The target was the bacterial S23 ribosomal protein: MLYKKILVWGKSHQLTLEVYKLTKLFPKEELFGIVSQIRRASSSVPANIVEGNSRGTVKEYKQFLIQARGSLTETVYFLELSKDLGYIETNDFERLYNLATEVGKMLNSLII

The starting binder was a nanobody, numbered sequentially rather than by an antibody scheme: EVQLVESGGGLVQPGGSLTLSCAASGSTSNIKFTAWYRQAPGKKRELVAGIMSSGRTFYMDSVKGRFTISRDNAKNSVYLQMNSLRAEDTAVYYCAAVDVPSRKNRKYYWGQGTLVTVSS

Here is the predicted structure of the unmutated complex.
């Protein structure tokens, strides 16, 4: 349990950092579009995990993990869009998609 | 090469509804993303809702559950159904499309904007 909580946060934080790194290269036209949205969505994943870990009930904990999963889904949406628009290469997309999939599996395990 | 024409803006009371339309013409076969942006007076333009060529959609948090984006491929049109409108939704709404004929040749196209005013 504690190991999974630390690991899911760490992987989601890694995903956030990778998103910030990749989006530095996006066109300025995207600053208030895709860049803004994917950075908000990705950083909300570890933020919601931390908030859930600080709560006093299992019900509250799982509600925040469900919010984290929602933010992860949005992150994946914008990763796919970024690939389809040619802003990120297939190898970078696959790497981040696999990382997001890992986080998603861990969140699902903790939510059940 | 792509032209976008918005329509459907107007004056509406709080709680009311409007449907915005964005008709695309020209070389539209490589459009990968169509979206509605809005810009209120004194504020930065923001992405409101979008639809990928796959049909997958996005909504900003403040409009989730109130706005619906949809696409009619036969008419080359994208719609924004806006329900339960609030004063803070007052803005000029712009349709944008991202055309990707090749990985090295991407372009944003913008419509002229349509004004939505929500007031008593």
């Amino acid at each position: 349990m504690l190991y999974k909580k630390i690991l899911v946060w760490g992987k989601s934080h890694q995903l956030t950092l990778e998103v910030y790194k990749l989006t530095k290269l996006f066109p300025k036209e995207e600053l208030f579009g895709i860049v803004s949205q994917i950075r908000r969505a990705s950083s909300s994943v570890p933020a919601n995990i931390v908030e859930g870990n600080s709560r006093g009930t299992v019900k509250e904990y799982k509600q925040f993990l469900i919010q984290a999963r929602g933010s992860l889904t949005e992150t994946v949406y914008f990763l796919e869009l970024s690939k389809d628009l040619g802003y990120i290469e297939t190898n970078d997309f696959e790497r981040l998609y696999n990382l997001a999939t890992e986080v998603g599996k861990m969140l699902n395990s903790l939510i059940i | 090469e792509v032209q976008l024409v918005e329509s459907g803006g107007g004056l509406v009371q709080p709680g009311g509804s409007l449907t915005l339309s964005c008709a695309a013409s020209g070389s539209t076969s490589n459009i990968k993303f169509t979206a509605w942006y809005r810009q209120a007076p004194g504020k930065k333009r923001e992405l409101v809702a979008g639809i990928m060529s796959s049909g997958r959609t996005f909504y900003m948090d403040s409009v989730k559950g109130r706005f619906t984006i949809s696409r009619d491929n036969a008419k080359n049109s994208v719609y924004l159904q806006m329900n339960s409108l609030r004063a803070e939704d007052t803005a000029v709404y712009y349709c944008a499309a991202v055309d990707v004929p090749s990985r090295k040749n991407r372009k944003y196209y913008w419509g002229q904007g349509t004004l939505v005013t929500v007031s008593s």

All structures and binding effects were computed predictions, not measurements.

The first mutant carried the binder edits Phe58Met and Arg106Val. Phe58, in the CDR2 loop, had rested against target Gln37, Tyr77 and Phe78, while Arg106, in CDR3, had hydrogen-bonded to the backbone of target Leu85 and Gly86. The predicted effect was a looser hold. The mutant could not be placed reliably on the target, so the cause was unclear, and the starting design remained the parent sequence.

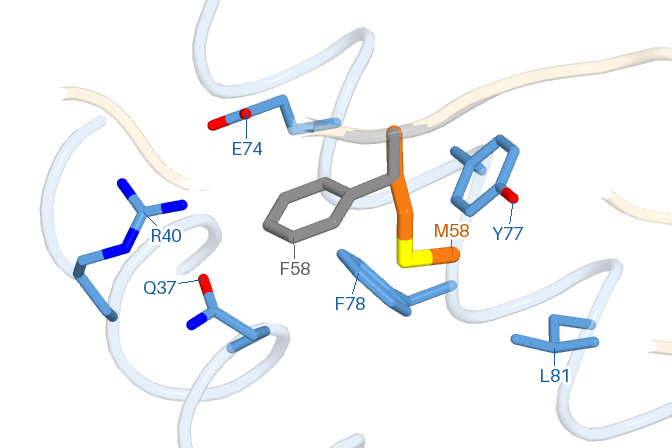
Phe58Met is overlaid on the parent's pose near target Tyr77 and Phe78, with the old side chain gray, the new one orange and target residues blue. In every panel, a dashed line is a polar contact in that particular model; the description keeps to bonds found in a majority of the models.

Next came Phe33Leu, Phe58Leu and Tyr108Asn. Besides Phe58's contacts, Phe33 in CDR1 had touched target Leu81, and Tyr108 in CDR3 had met target Glu29 and hydrogen-bonded to Glu30. With these edits, the binder was predicted to hold less firmly. No dependable binding orientation emerged, perhaps because removing three aromatic rings left too little contact surface.

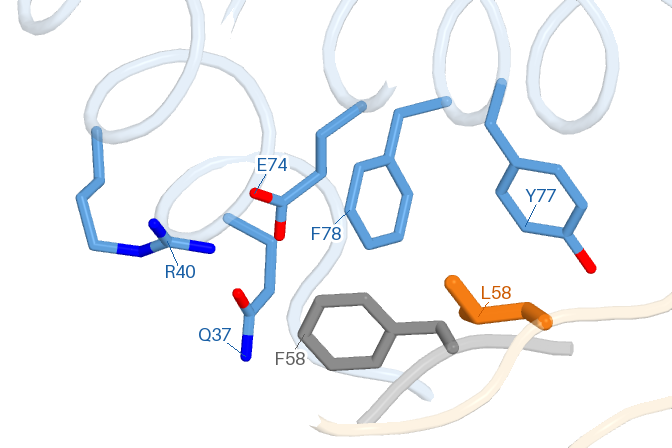
Phe58Leu is shown beside target Gln37, Tyr77 and Phe78.

Phe33Trp and Arg103Ala enlarged the ring beside target Leu81 and removed a CDR3 salt bridge to target Glu89. Predicted affinity rose sharply, and this became the parent sequence. Trp33 kept the Leu81 contact and hydrogen-bonded to target Tyr77, though binder Arg56 lost its backbone bond to that tyrosine. Ala103 only grazed target Gly86. The indole's larger surface and NH donor plausibly helped, but neither edit was tested alone.

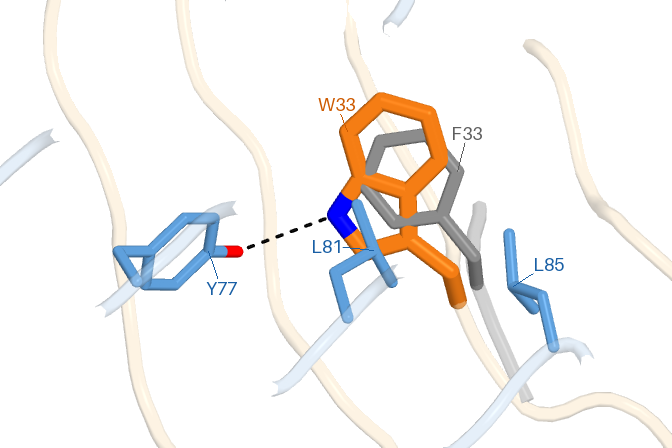
Phe33Trp is shown with target Tyr77, Leu81 and Leu85.

Lys32Trp, Arg56Lys and Val100Asn altered all three CDRs. Lys32 had brushed target Asp84 and Leu85, Arg56 had lain against target Tyr77 while pairing with Glu80, and Val100 had touched Leu85. The modelled hold became much looser. Without a trustworthy complex, no edit could be singled out, although keeping a positive charge at position 56 was evidently not enough.

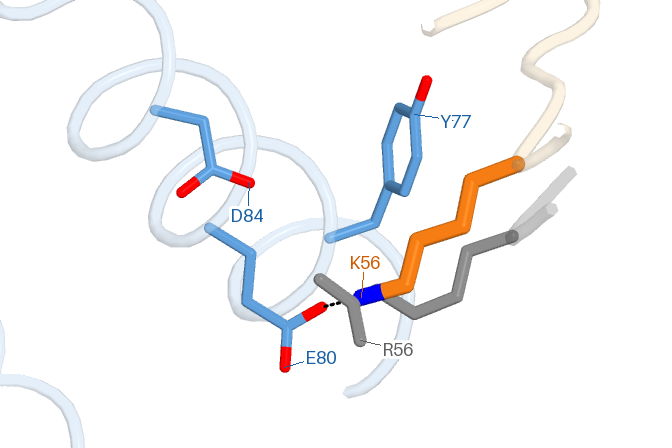
Arg56Lys is shown near target Tyr77, Glu80 and Asp84.

Trp33Tyr, Thr57Met and Phe58Val surrounded target Tyr77, which Trp33 had hydrogen-bonded to, Thr57 had skimmed and Phe58 had leaned against. The binder was expected to hold far less firmly. Its position was uncertain, but smaller side chains at 33 and 58 may have covered this helix poorly.

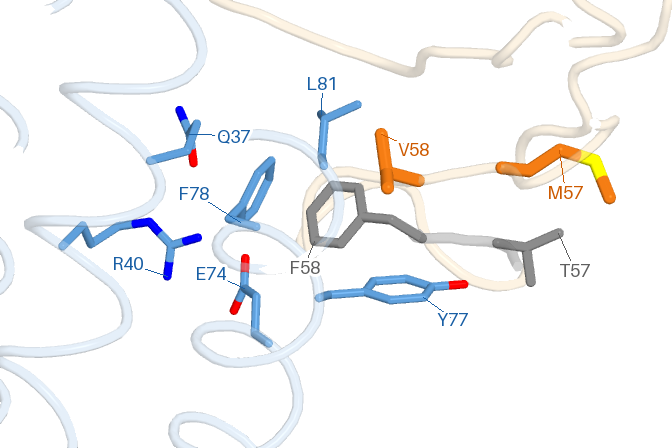
Phe58Val and Thr57Met appear beside target Glu74, Tyr77 and Phe78.

Phe58Ile and Val100Ile replaced the ring against target Glu74, Tyr77 and Phe78 and lengthened the residue against target Leu85. Predicted affinity fell steeply, with no reliable placement. Both edits preserved hydrophobicity, suggesting that shape mattered too: branched isoleucine cannot present a flat ring face.

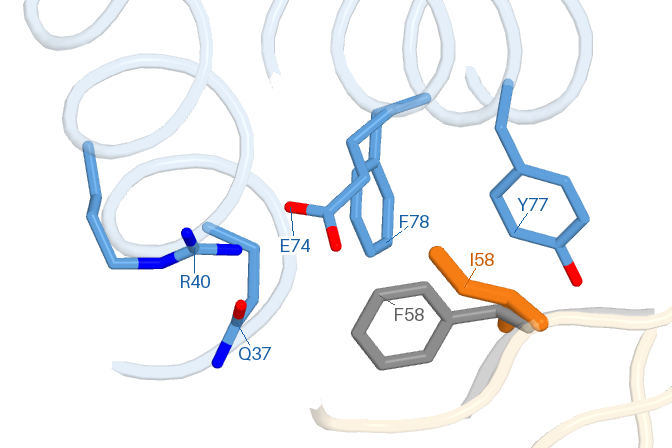
Phe58Ile is overlaid on the parent's pose near target Glu74, Tyr77 and Phe78.

Arg56Ala, Arg106Ser and Tyr108Arg changed residues that had bonded, respectively, to target Glu80, the Leu85 and Gly86 backbone, and Glu30. The computed result was a far looser hold. Arg108 formed a salt bridge with target Glu30 and a hydrogen bond with Tyr87, but Ala56 lost Glu80, Ser106 scarcely reached Leu85, and binder Trp33 lost its bond to target Tyr77. The losses apparently outweighed the gains.

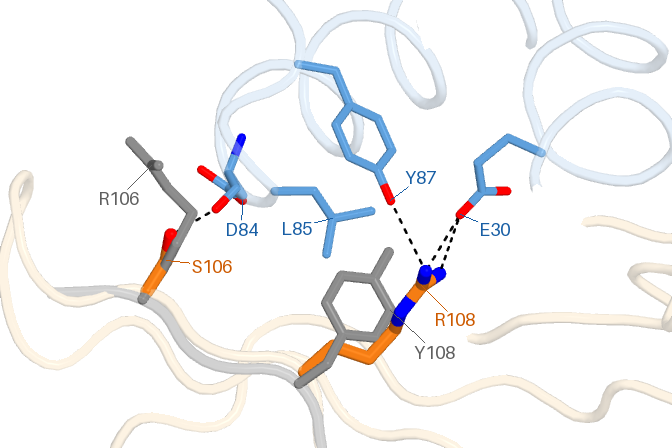
Tyr108Arg and Arg106Ser appear near target Glu30, Leu85 and Tyr87, with the parent overlaid on the new pose.

Phe58Trp and Tyr108His exchanged the rings facing target Tyr77 and Phe78 at one site and Glu30 at the other. With these edits, the binder was predicted to hold more firmly, and both entered the parent sequence. Trp58 covered target Gln37, Tyr77 and Phe78 and hydrogen-bonded to Glu74, which lost its salt bridge with binder Lys64. His108 hydrogen-bonded to target Glu30 and Tyr87. Either ring may have helped by adding a polar bond to its surface contact.

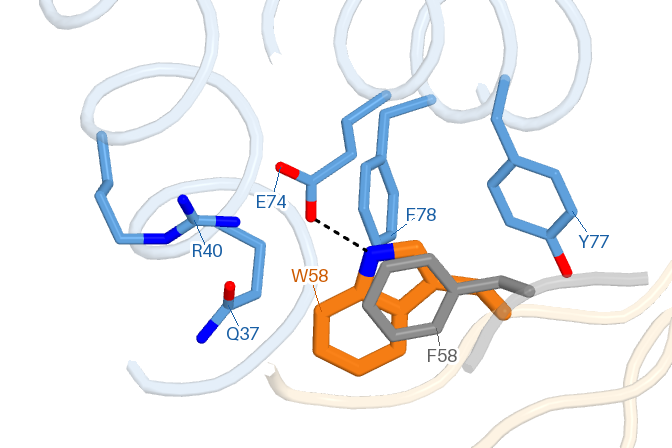
Phe58Trp is shown among target Gln37, Glu74, Tyr77 and Phe78.

Met52Val and Tyr59Lys both lay in CDR2, where Met52 had contacted target Tyr77 and Leu81 and Tyr59 had just reached target Glu74. Predicted affinity dropped greatly. Val52 kept both partners, Lys59 found no lasting one, and binder Arg56 lost the backbone bond to Tyr77 that it had recently regained. These modest changes did not fully explain so large a drop.

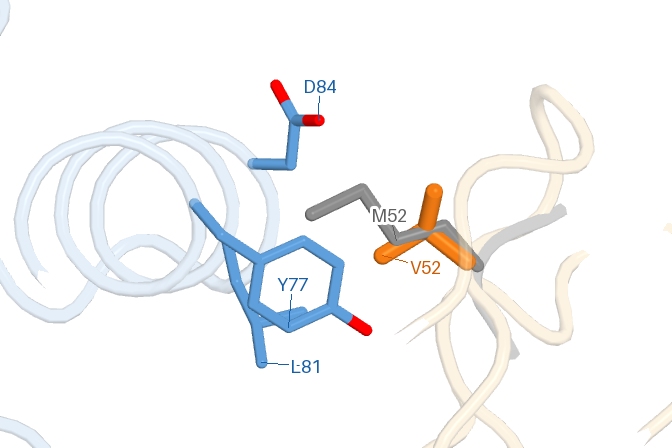
Met52Val is shown near target Tyr77, Leu81 and Asp84.

Arg56Leu, Trp58Met and Val100Ile removed the side chains bonded to target Glu80 and Glu74 and enlarged one touching Leu85. The predicted hold was much looser. No convincing complex formed, possibly because leucine and methionine could satisfy neither glutamate.

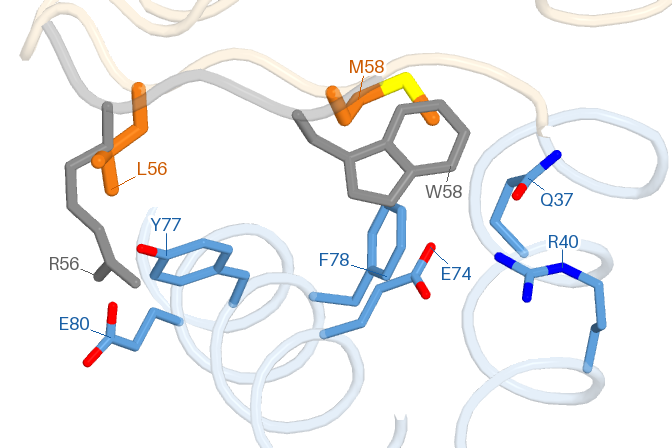
Trp58Met and Arg56Leu appear with target Glu74, Tyr77, Phe78 and Glu80.

Asp99Arg, Ala103Arg and Arg106Met reworked CDR3. Asp99 and Ala103 had lacked steady partners, while Arg106 had bonded to the target Leu85 backbone and touched Tyr87. The modelled binder held more firmly, and this became the parent sequence. Arg103 hydrogen-bonded to the backbone of target Ile88, Met106 lay against Tyr87, and Arg99 made no consistent contact. Binder Trp33 now rested on target Tyr77 without its hydrogen bond. The new backbone bond or methionine's nonpolar fit against a ring may have helped, but the edits were not separated.

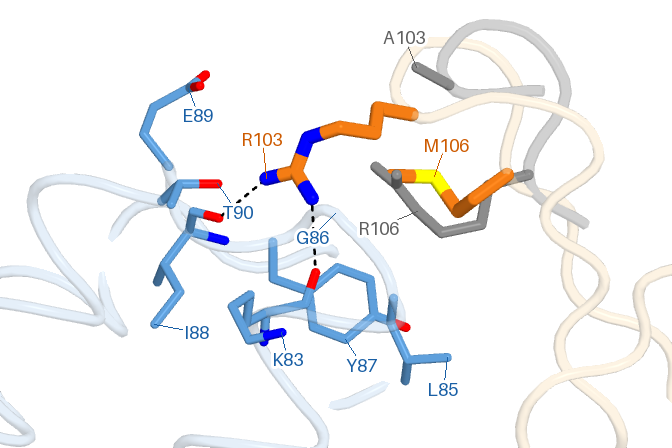
Arg106Met and Ala103Arg are shown along target Leu85, Tyr87 and Ile88.

Trp58Tyr and His108Tyr replaced the rings hydrogen-bonded to target Glu74 and to target Glu30 and Tyr87, respectively. Predicted affinity went down sharply, and the binding arrangement was unresolved. Because earlier parents had tolerated Tyr108, suspicion fell on Tyr58, whose hydroxyl may have fitted poorly.

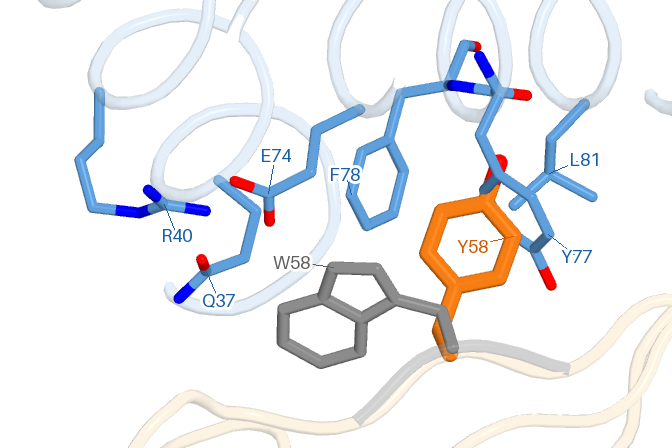
Trp58Tyr is overlaid on the parent's pose near target Glu74, Tyr77 and Phe78.

Met52Gly, Arg56Ser and Arg103Ser shortened residues that had together engaged target Tyr77, Glu80, Leu81 and Ile88. The expected effect was a far looser hold. New contacts could not be assigned, but such short replacements probably could not reach all the old partners.

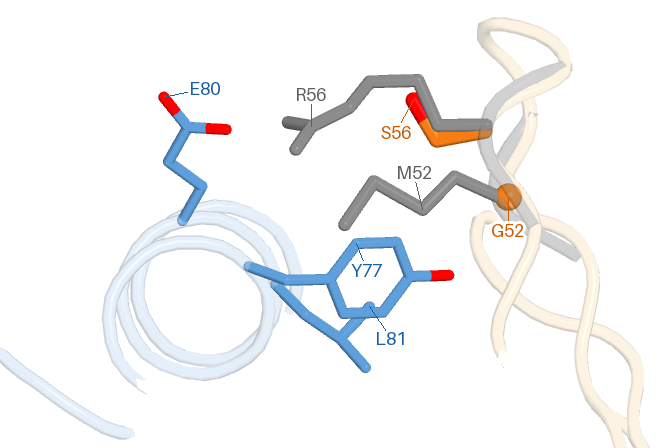
Arg56Ser and Met52Gly are overlaid on the parent's pose beside target Tyr77, Glu80 and Leu81.

Lys32Met and Arg103His replaced a lysine resting on target Leu85 and the arginine bonded to target Ile88. With these edits, the binder was predicted to hold far less firmly. No reliable structure showed why, though lost positive charge may have mattered against this acidic surface.

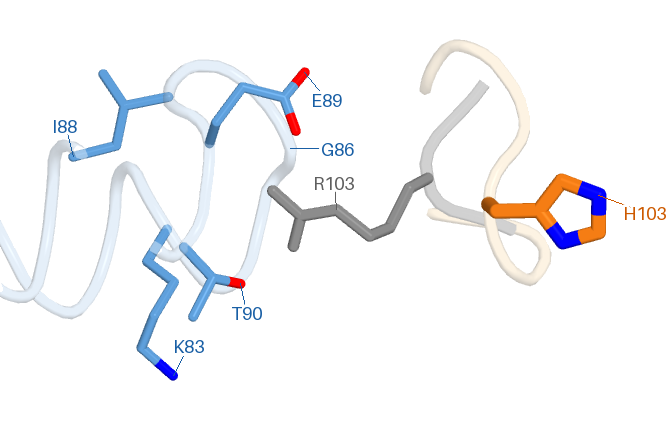
Arg103His is overlaid on the parent's pose near target Gly86, Ile88 and Glu89.

Thr57Glu and Trp58Phe changed a residue that had grazed target Tyr77 and the indole bonded to target Glu74. Predicted affinity went down. Glu57 still made only glancing contact, and Phe58 retained target Gln37, Tyr77 and Phe78 but could not hydrogen-bond to Glu74. Binder Lys64 regained its salt bridge there, apparently without offsetting the lost bond or the added negative charge.

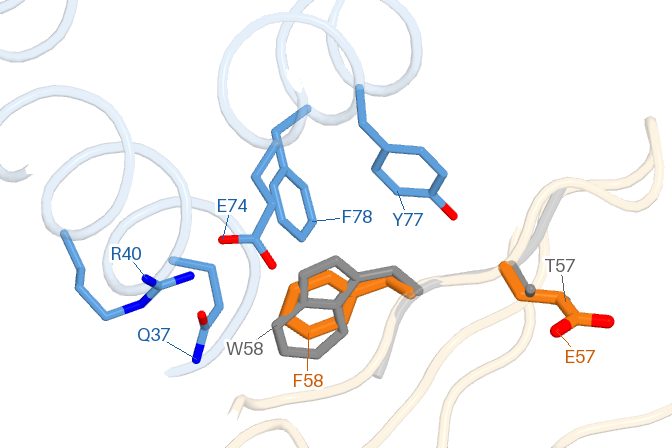
Trp58Phe and Thr57Glu appear beside target Glu74, Tyr77 and Phe78.

Trp33Val, Trp58Met and Val100Arg removed both indoles against target Tyr77 and put a charge where valine had touched target Leu85. The computed hold was much looser, and the binder found no dependable position. Loss of nonpolar coverage along the helix was a likely reason.

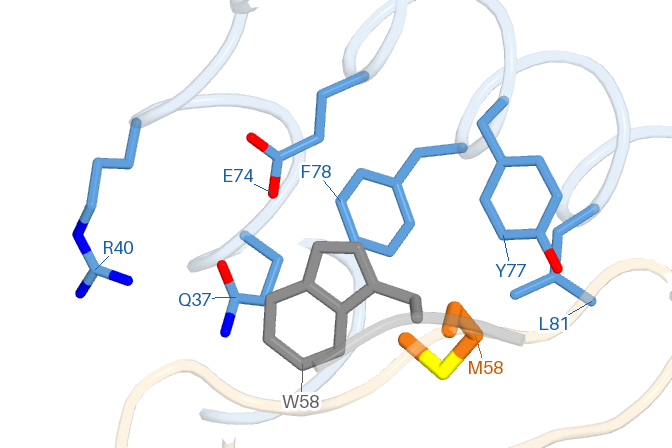
Trp58Met is shown with target Glu74, Tyr77, Phe78 and Leu81.

The best design overall, predicted to bind far better than the start, carried Phe33Trp, Phe58Trp, Asp99Arg, Arg106Met and Tyr108His, with Arg103 restored: EVQLVESGGGLVQPGGSLTLSCAASGSTSNIKWTAWYRQAPGKKRELVAGIMSSGRTWYMDSVKGRFTISRDNAKNSVYLQMNSLRAEDTAVYYCAAVRVPSRKNMKHYWGQGTLVTVSS

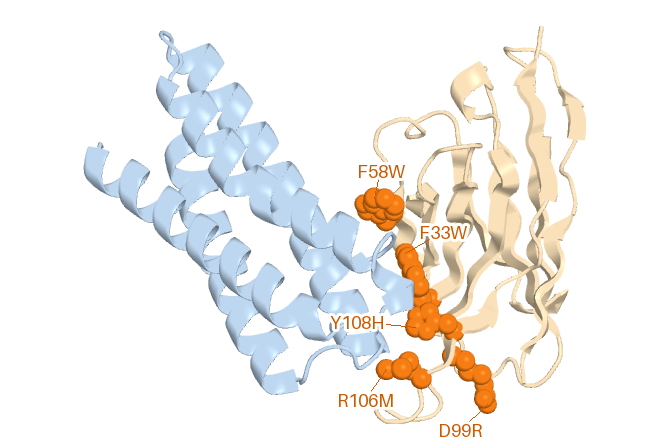
The whole final complex shows the target in pale blue, the binder in pale orange and side chains differing from the start as orange spheres.

The predictions favored a binder that covered the target's helical strip of Tyr77, Phe78, Leu81 and Leu85 while making polar bonds at its edges. That meant tryptophans at binder positions 33 and 58, the latter also bonding to target Glu74, supported by the binder's nonpolar Leu47, Met52, Val98 and Val100. Around this core they favored Arg56 for target Glu80, Arg103 for the target Ile88 backbone, Met106 against target Tyr87, and His108 for target Glu30 and Tyr87.

They disfavored mutants that put an aliphatic residue or tyrosine at binder position 58, shrank 33 or 52, or replaced Lys32, Arg56 or Val100. Because every mutant combined edits, these preferences remained inferences, with the most repeated support at position 58.